# Mutating a minibinder against a bacterial asparaginase

Target, a bacterial asparaginase: MIIVGSTNAEVGIERGMDILRNGGSAMDAVEATIRLVEDNPEDHTVGFNSYPNLLGELQLDASIMDGSTLETGAVAAMSGYREAISIARKVKDVLPHVLLAGAGAERFAKEMGFEHQARMVTEEISDLRVERLKEDMSPEVFSGLASRSDLHQWVRLATDPEKTGGTVNVLARDSRGNLCTGVSTSGWAWKYPWQGR

Starting binder: SLKFKIMADDPDDPDALEKLIMKLVDNARGYSSGGDTEFSRAIRKALYQVVKYADDNPGKIITISIVRSGDKIYILTEDGTRLN

The two are predicted to dock like this:
């Protein structure tokens, strides 16, 4: 039984291994590991309390794949739902599609009974966005940002590749020899709206 | 450099551990290696020592680093011990 993950997976790897030790599947272990990362408010690149896009909306991407069947489920640019990896698994389990994005992913999450989160970021993270953007923007540009037609230029100024990236990746092998891989991310801080990683 | 975390109980399949590590490396770099690369060769050279390191730390999360220095790739433990 094996779990391998990115550095930020450390908060969930013991839970994933406990699932494997109790006869759980590689997919159950990967999902449970990533769920703990998605719920970690100190990880600002995965799930809840991550850095939002340029317009202040938190958009999440996740995918999960069964290593034996190659069946895959994914969500992209999804707002208002923190359980991105579990919703991606639900796409795999119940739909003939591989990927749902944006409003489609959100509709599906609601239909499947996932809890909507009215607040995806803390006030602290919301304030960090405001502070960062005001370094490069006049009050007039900032207050009208959502209605501008030049957002690509502001993304280029705001985004710092050395400070902006993070993704959780978890892979597991269960006691039956089955493999699973899962990925979850919020993408880059201050990214172009609706851009997946 | 790239860091990753491993927890393994009864690691009797070093080929499986190599596959999982390479998949994670490929995902972190944003493309598939497609097989034999300088990264996969470095990992294979270190593989026995990575398995041994996991076995010597049962029930613990171990950290492995992949570091490029010049034209060479090093596989390191958390304390800096070279595995390849």
């Amino acid at each position: 039984m094996i779990i391998v993950g990115s550095t930020n997976a450390e908060v969930g790897i013991e839970r994933g291994m406990d699932i494997l030790r109790n006869g759980g599947s590689a997919m159950d272990a990967v999902e449970a590991t990533i769920r703990l990362v998605e719920d970690n408010p100190e990880d600002h690149t995965v799930g809840f309390n991550s850095y939002p896009n340029l317009l202040g909306e938190l958009q999440l991407d996740a995918s999960i794949m069964d290593g034996s069947t190659l069946e895959t489920g994914a969500v992209a640019a999804m707002s208002g739902y923190r359980e991105a990896i579990s919703i991606a698994r639900k796409v795999k389990d119940v739909l003939p599609h591989v990927l749902l994005a944006g409003a489609g992913a959100e509709r599906f999450a609601k239909e499947m009974g996932f809890e909507h989160q009215a607040r995806m970021v803390t006030e602290e993270i919301s304030d960090l966005r405001v502070e960062r953007l005001k370094e490069d923007m006049s009050p007039e540009v900032f207050s009208g940002l959502a209605s501008r037609s030049d957002l690509h230029q502001w993304v280029r100024l705001a985004t710092d590749p050395e400070k902006t990236g993070g993704t959780v990746n978890v892979l597991a092998r269960d006691s039956r020899g089955n493999l699973c891989t899962g990925v979850s991310t919020s993408g880059w801080a201050w990214k172009y709206p609706w851009q997946g990683r | 450099s790239l860091k990753f975390k491993i927890m393994a109980d009864d690691p009797d399949d070093p080929d499986a551990l190599e596959k999982l590590i390479m998949k994670l490396v490929d995902n972190a770099r944003g493309y598939s290696s497609g097989g034999d690369t300088e990264f996969s060769r470095a990992i294979r050279k270190a593989l026995y020592q990575v398995v041994k390191y996991a076995d010597d730390n049962p029930g613990k999360i171990i950290t492995i680093s992949i570091v490029r220095s010049g034209d060479k790739i090093y596989i390191l433990t958390e304390d800096g011990t070279r595995l390849n």

All structures and outcomes here come from computational prediction, so real binding may differ.

## Round 1: Lys3Gln/Met7Asp/Leu24Ile

The binder's Lys3 makes a backbone hydrogen bond to target Thr7. Its Met7 pairs backbones with target Ile3 and rests on Ile13, Glu14 and Met17, while its Leu24 covers target Val4, Gly5 and Leu171.

Predicted binding is sharply reduced, with no reliable placement of the binder. Asp7 is a likely culprit, bringing negative charge to a largely hydrophobic patch beside target Glu14.

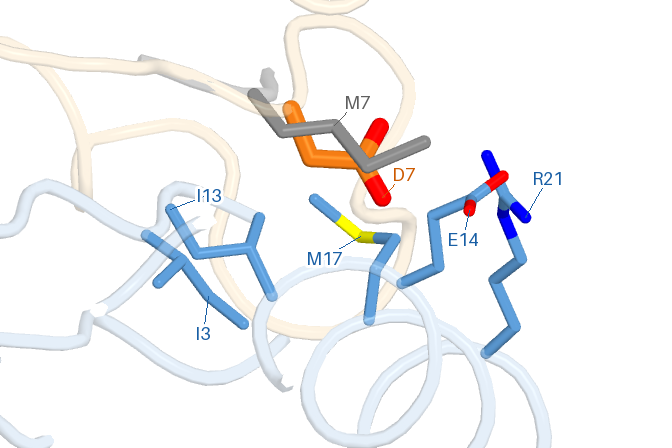
Met7Asp, overlaid on the earlier pose near target Ile13, Glu14 and Met17, with the old side chain gray, the new one orange and target residues blue. The close-ups each come from a single predicted structure, whose polar contacts are dashed; only those that persist from model to model count as bonds in the text.

## Round 2: Lys3Arg/Tyr31Phe/Ser40Ala

Of these binder residues, only Lys3 has a steady contact, its hydrogen bond to target Thr7.

The variant ranks about the same and is set aside. Arg3 keeps the bond, as a backbone interaction allows, and Phe31 and Ala40 make no lasting contact.

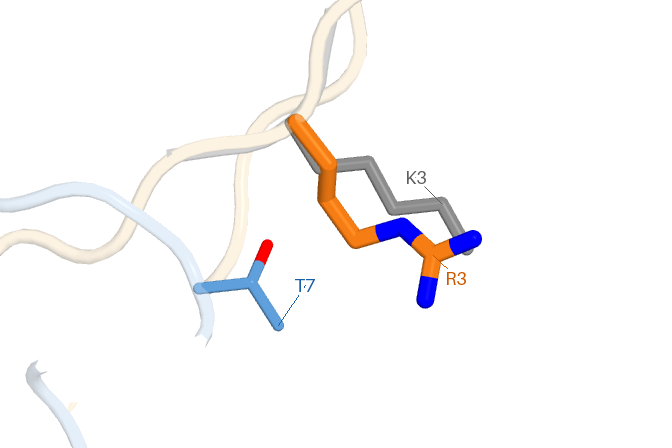
Lys3Arg beside target Thr7.

## Round 3: Asp13Met/Leu24Phe/Asn27Tyr

Binder Asp13 forms a salt bridge with target Arg173, Leu24 lies over target Val4, Gly5 and Leu171, and binder Asn27 hydrogen-bonds to target Asn169.

Predicted binding is essentially unchanged, so the starting design stays. Phe24 reaches further, to target Ser6 and Asn169, but Met13 only grazes Arg173 and Tyr27 leans on Asn169 without a hydrogen bond. Extra packing may offset the lost polar contacts.

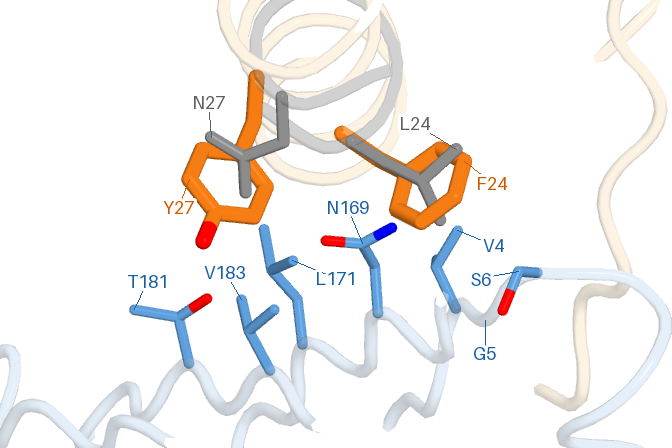
Leu24Phe and Asn27Tyr near target Val4, Ser6, Asn169 and Leu171.

## Round 4: Ile6Thr/Leu24Lys/Ile61Val

Binder Ile6 and Leu24 both touch target Val4, while the binder's loop residue Ile61 meets target Ile13 and Glu14.

This one comes out far behind in the prediction, without a dependable pose. Lys24 would put a charge against hydrophobic side chains, probably the largest cost, and the other mutations trim nonpolar surface.

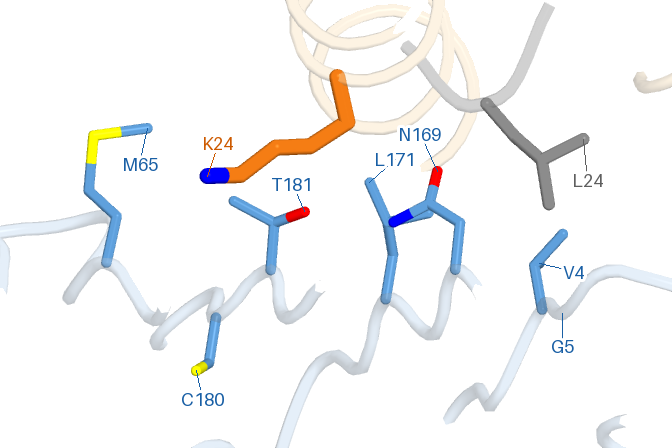
Leu24Lys, overlaid on the earlier pose near target Val4, Gly5 and Leu171.

## Round 5: Met7Leu/Leu20Met/Arg68Lys

Binder Met7 rests on target Ile13, Glu14 and Met17. Leu20, in the binder's first helix, sits among target Ile2, Val4, Leu171, Ala172 and Leu179. Binder Arg68 has no steady partner.

The modelled interface improves, making this the best design so far. Met20 keeps leucine's contacts and adds target Arg173, suggesting that a longer, flexible chain suits the pocket. Leu7 holds target Ile13 and Met17 but releases Glu14, Lys68 remains uninvolved, and binder Asn27 loosens from target Asn169. No single mutation can take the credit.

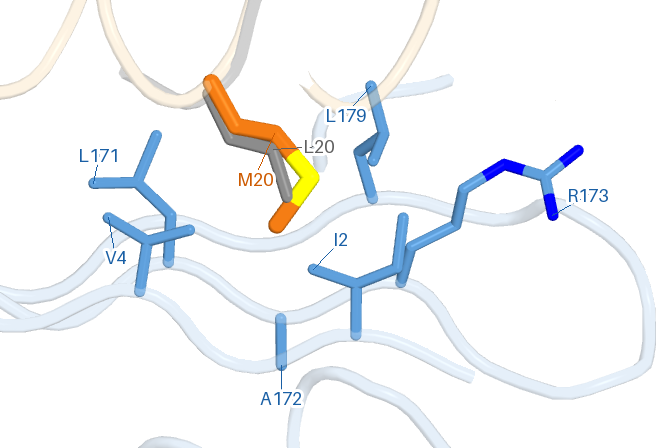
Leu20Met among target Ile2, Val4, Leu171, Arg173 and Leu179.

## Round 6: Ala8Glu/Asp10Val/Ile61Val

Binder Ala8 contacts target Ile2, Asp10 brushes target Met1, and Ile61 lies against target Ile13 and Glu14.

The variant ranks far lower than the best design so far, and its pose shifts. Glu8 still meets Ile2, Val10 loses Met1, and Val61 retains only Ile13. A carboxylate against hydrophobic Ile2 is one plausible cause.

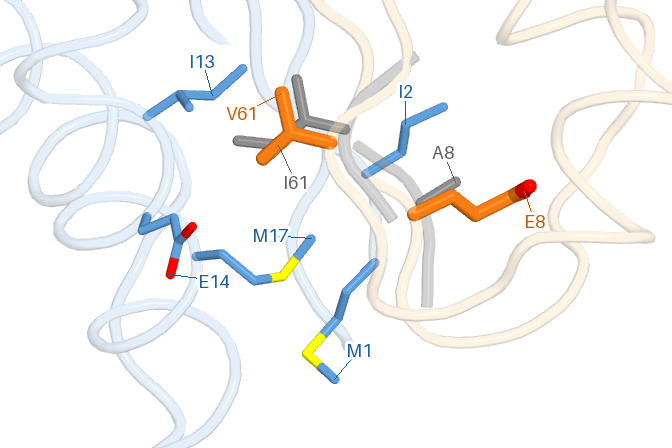
Ile61Val and Ala8Glu with target Ile2, Ile13 and Glu14.

## Round 7: Phe4Ala/Asn27Ala/Lys45Glu

Binder Phe4 skims the target from Val4 to Thr7, Asn27 lightly touches target Asn169 and Thr181, and Lys45 has no steady contact.

Predicted binding is reduced. Ala4 only grazes target Gly5, Ala27 only Asn169, and Glu45 finds no partner. Binder Lys3 loses its hydrogen bond, and Leu24 trades target Val4 for Asn169. The phenyl ring may help position the binder's strand despite touching the target so lightly.

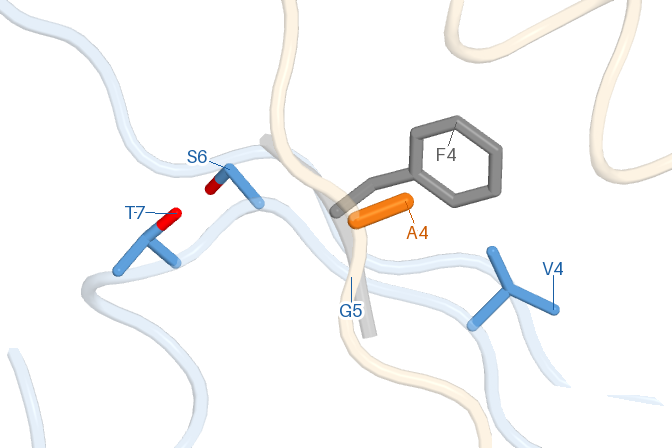
Phe4Ala beside target Val4, Gly5, Ser6 and Thr7.

## Round 8: Leu7Lys/Asn27Ile/Ser32Asp

Binder Leu7 sits on target Ile13 and Met17, while Asn27 and Ser32 make glancing contacts near target Asn169 and Thr164, respectively.

The modelled interface deteriorates badly. Lys7 gains a salt bridge to target Glu14 but comes close to the like-charged Arg21. Ile27 settles on Asn169, Asp32 loses contact, and binder Lys3's hydrogen bond disappears. Repulsion and a charge on a greasy patch probably outweigh the new bridge.

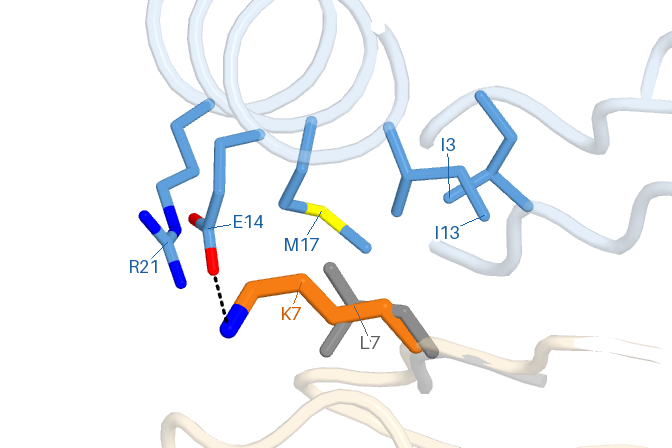
Leu7Lys near target Ile13, Glu14, Met17 and Arg21.

## Round 9: Lys5Leu/Ala16Phe/Leu17Asn

Binder Lys5 pairs backbones with target Gly5, lies along Thr7 and Ile13, and forms a salt bridge with Glu10. Binder Ala16 touches target Arg173, and Leu17 touches target Ile2.

The result ranks much worse. Leu5 keeps the pairing but loses the bridge and Ile13. Phe16 stays on Arg173, Asn17 leaves Ile2, and binder Lys3's hydrogen bond is lost. Giving up both a charge pair and hydrophobic cover likely explains the drop.

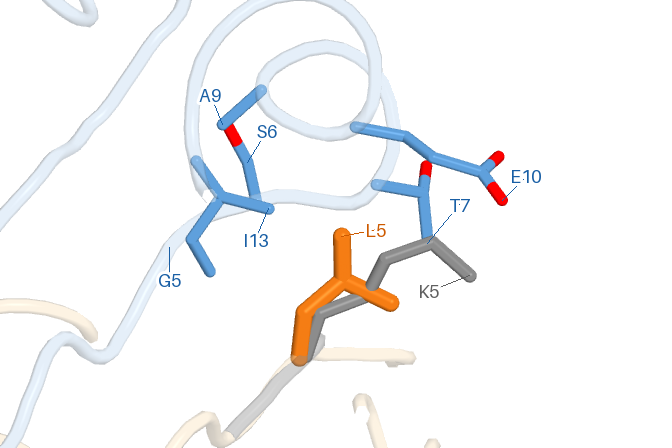
Lys5Leu with target Gly5, Thr7, Glu10 and Ile13.

## Round 10: Ile6Trp/Ala16Thr/Leu24Val

Binder Ile6 contacts target Val4, Ala16 meets target Arg173, and Leu24 spans target Val4, Gly5 and Leu171.

Predicted binding falls steeply. Trp6 adds target Ile2 and Thr16 keeps Arg173, but Val24 reaches only Val4. Binder Leu17 loses Ile2 and Met20 loses Val4, so the bulky tryptophan may be displacing its neighbours while valine underfills its site.

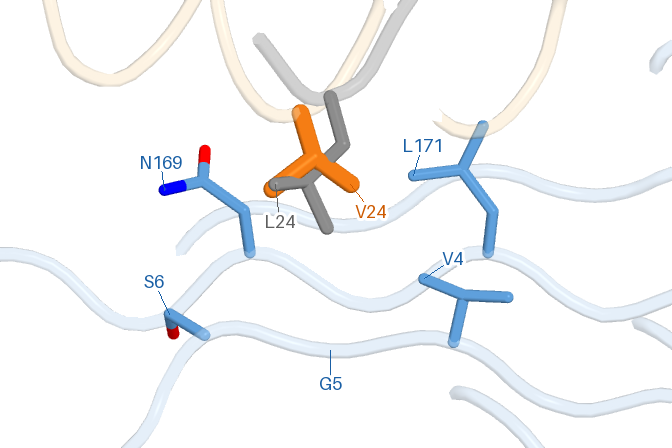
Leu24Val near target Val4, Gly5 and Leu171.

## Round 11: Asp9Glu/Gly30Lys/Thr37Arg

Binder Asp9 pairs backbones with target Met1, touches Met17 and forms a salt bridge with Arg21. Binder Gly30 and Thr37 have no steady contacts.

This variant comes out ahead in the prediction and becomes the best design so far. Glu9 keeps those interactions and also lies against Arg21, probably thanks to its extra methylene. Lys30 and Arg37 stay off the target but could contribute indirectly, since both favor helices more than the residues they replace.

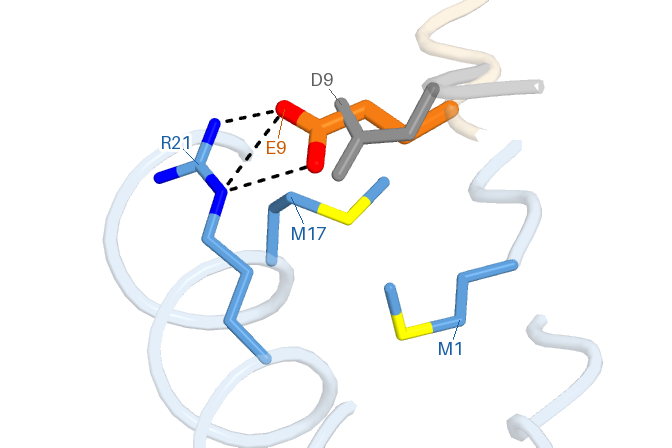
Asp9Glu with target Met1, Met17 and Arg21.

## Round 12: Phe4Ser/Glu9Trp/Tyr31Ile

Binder Phe4 skims the target's first strand, Glu9 bridges to target Arg21, and Tyr31 now rests on target Thr167 and Val183.

The design ranks far lower, and no trustworthy pose emerges. Losing the salt bridge and both original aromatic rings could each contribute.

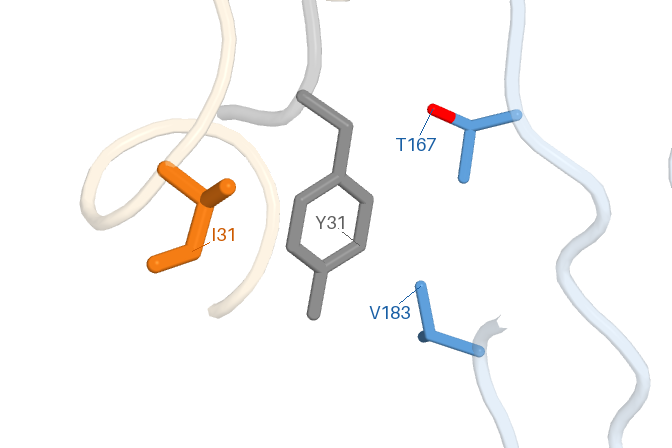
Tyr31Ile, overlaid on the earlier pose beside target Thr167 and Val183.

## Round 13: Lys3Ser/Phe4Tyr/Met20Phe

Binder Lys3 hydrogen-bonds to target Thr7, Phe4 sits lightly nearby, and Met20 fills the pocket around target Ile2, Val4 and Leu171.

Predicted binding is greatly reduced. Ser3 keeps the bond, Tyr4 remains peripheral, and Phe20 meets the same partners as methionine. However, binder Lys5 loses target Ile13, Ala16 loses target Arg173, and Leu24 loses target Gly5. The rigid ring at position 20 may wedge the surfaces apart.

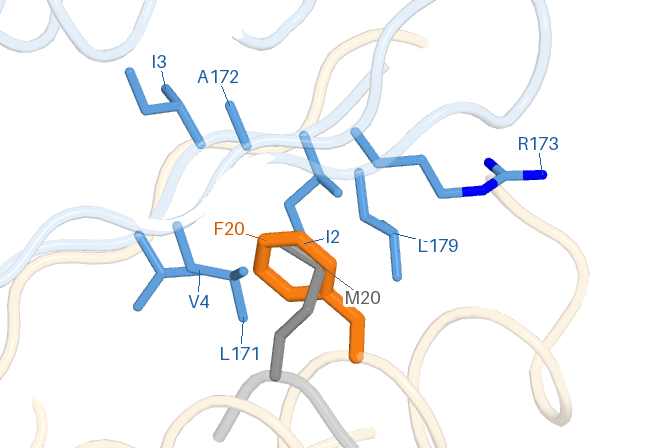
Met20Phe among target Ile2, Val4, Leu171, Arg173 and Leu179.

## Round 14: Asp10His/Ala16Gly/Leu24Met

Binder Asp10 brushes target Met1, Ala16 touches target Arg173, and Leu24 covers target Val4, Gly5 and Leu171.

The variant ranks worse. His10 still only grazes Met1, and Met24 extends to target Ser6 and Asn169. Gly16 loses Arg173, however, and so does binder Asp12, which has a salt bridge to it in the best design so far. Glycine may loosen this part of the helix.

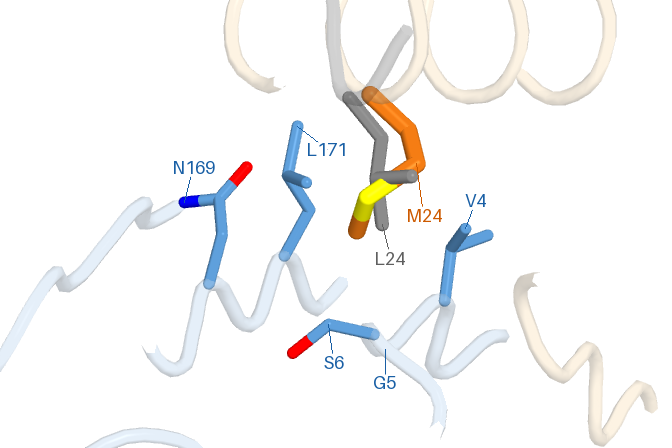
Leu24Met with target Val4, Ser6, Asn169 and Leu171.

## Round 15: Lys5Asp/Glu9Arg/Leu17Phe

Binder Lys5 and Glu9 form salt bridges with target Glu10 and Arg21, respectively, and Leu17 contacts target Ile2.

The prediction puts this variant far behind and cannot place it with confidence. Both charge reversals would turn attraction into repulsion, which likely masks any effect of Phe17.

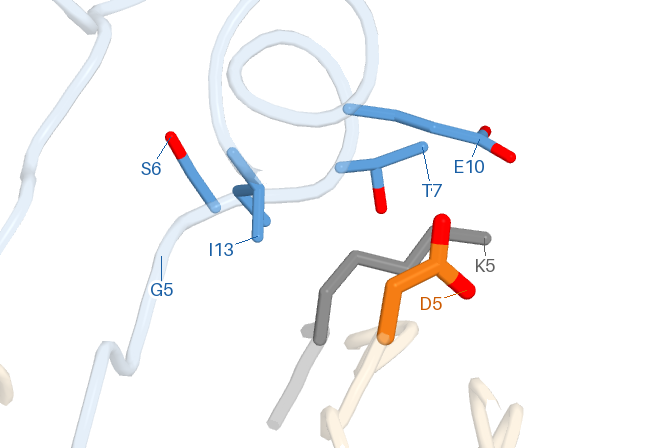
Lys5Asp, overlaid on the earlier pose near target Thr7, Glu10 and Ile13.

## Round 16: Leu7Val/Asp10Gly/Leu24Ile

Binder Leu7 lies on target Ile13 and Met17, Asp10 grazes target Met1, and Leu24 touches target Val4, Gly5 and Leu171.

The modelled interface deteriorates markedly. Val7 keeps its partners, but Gly10 loses Met1 and Ile24 loses Val4. Binder Lys5, Glu9 and Met20 also shed contacts. Beta-branched side chains may fit less snugly here, though the glycine could also be responsible.

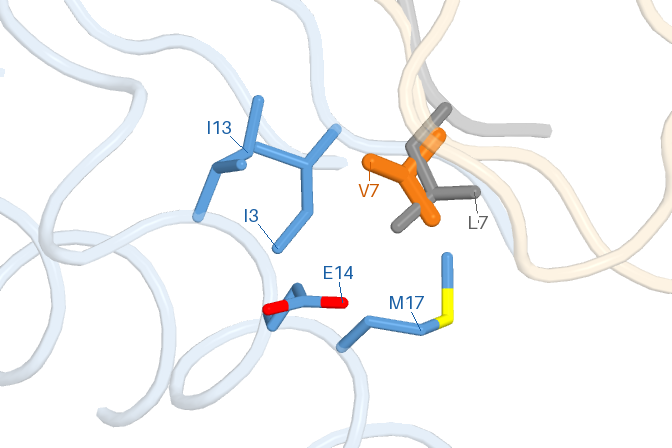
Leu7Val beside target Ile3, Ile13 and Met17.

## Round 17: Lys5Val/Asp10Met/Met20Phe

Binder Lys5 bridges to target Glu10, Asp10 sits at the edge by target Met1, and Met20 occupies the pocket by target Val4 and Leu171.

Predicted binding drops heavily, leaving the pose uncertain. Valine cannot make the salt bridge, and Phe20 may again crowd the pocket.

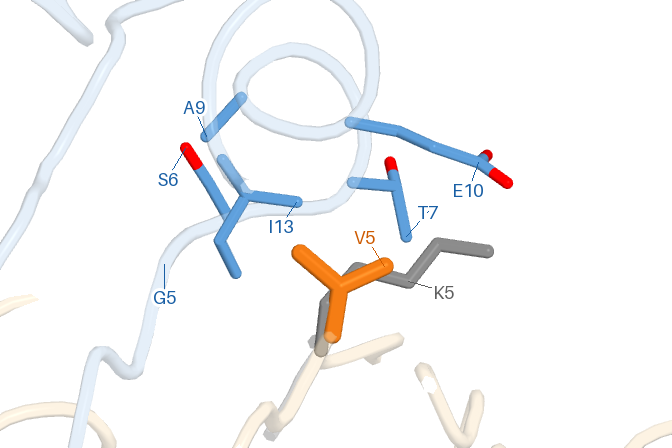
Lys5Val near target Gly5, Thr7, Glu10 and Ile13.

## Round 18: Ile6Glu/Leu7Phe/Leu24Phe

Binder Ile6 and Leu24 share target Val4, while Leu7 rests on target Ile13 and Met17.

The variant ranks far worse, with no convincing pose. Phe24 was tolerated alongside different mutations in round 3, so suspicion falls more on charged Glu6 beside Val4, or on the bulk of Phe7.

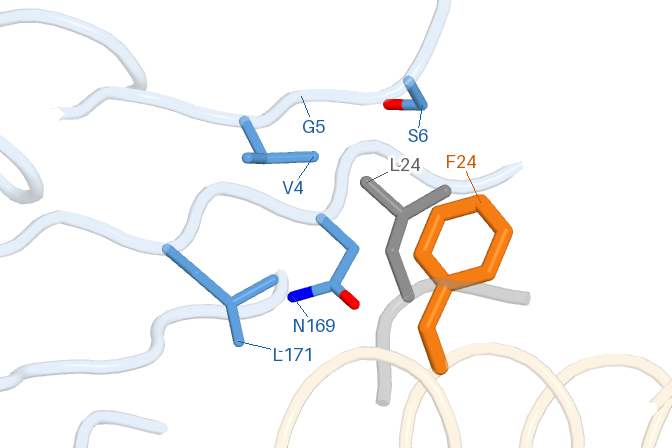
Leu24Phe, overlaid on the earlier pose near target Val4, Gly5 and Leu171.

## The final design

The overall best comes from round 11 and carries Met7Leu/Asp9Glu/Leu20Met/Gly30Lys/Thr37Arg/Arg68Lys. It ranks far higher than the start, and its interface is predicted with confidence.

Final binder: SLKFKILAEDPDDPDALEKMIMKLVDNARKYSSGGDREFSRAIRKALYQVVKYADDNPGKIITISIVKSGDKIYILTEDGTRLN

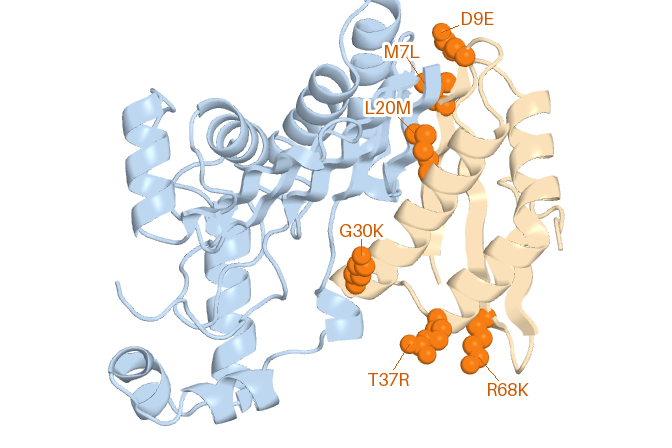
The final complex, with the target pale blue, the binder pale orange and the side chains that differ from the start as orange spheres.

## What this target wants from a binder

The predictions favor a binder strand that pairs through positions 5, 7 and 9 with target Gly5, Ile3 and Met1. It should offer lysine at 5 for target Glu10, a medium-sized hydrophobe such as leucine at 7 for target Ile13 and Met17, and an acid at 9, preferably glutamate, for target Arg21. Binder position 3 bonds through its backbone and appears more flexible in its choice of side chain.

They also favor hydrophobic cover for target Ile2, Val4, Leu171 and Leu179, supplied by binder Ile6, Leu17, Met20 and Leu24. Around the edges, binder Asp12 and Ala16 meet target Arg173, Asn27 hydrogen-bonds to target Asn169, Tyr31 covers target Thr167 and Val183, and Ile61 rests on target Ile13 and Glu14.

Because mutations came in groups, the warnings are inferences. The predictions disfavor charges at binder positions 6, 7, 8 and 24, losing or reversing the charges at 5 and 9, phenylalanine at 20, valine or isoleucine at 24, and shrinking Phe4 or Ala16.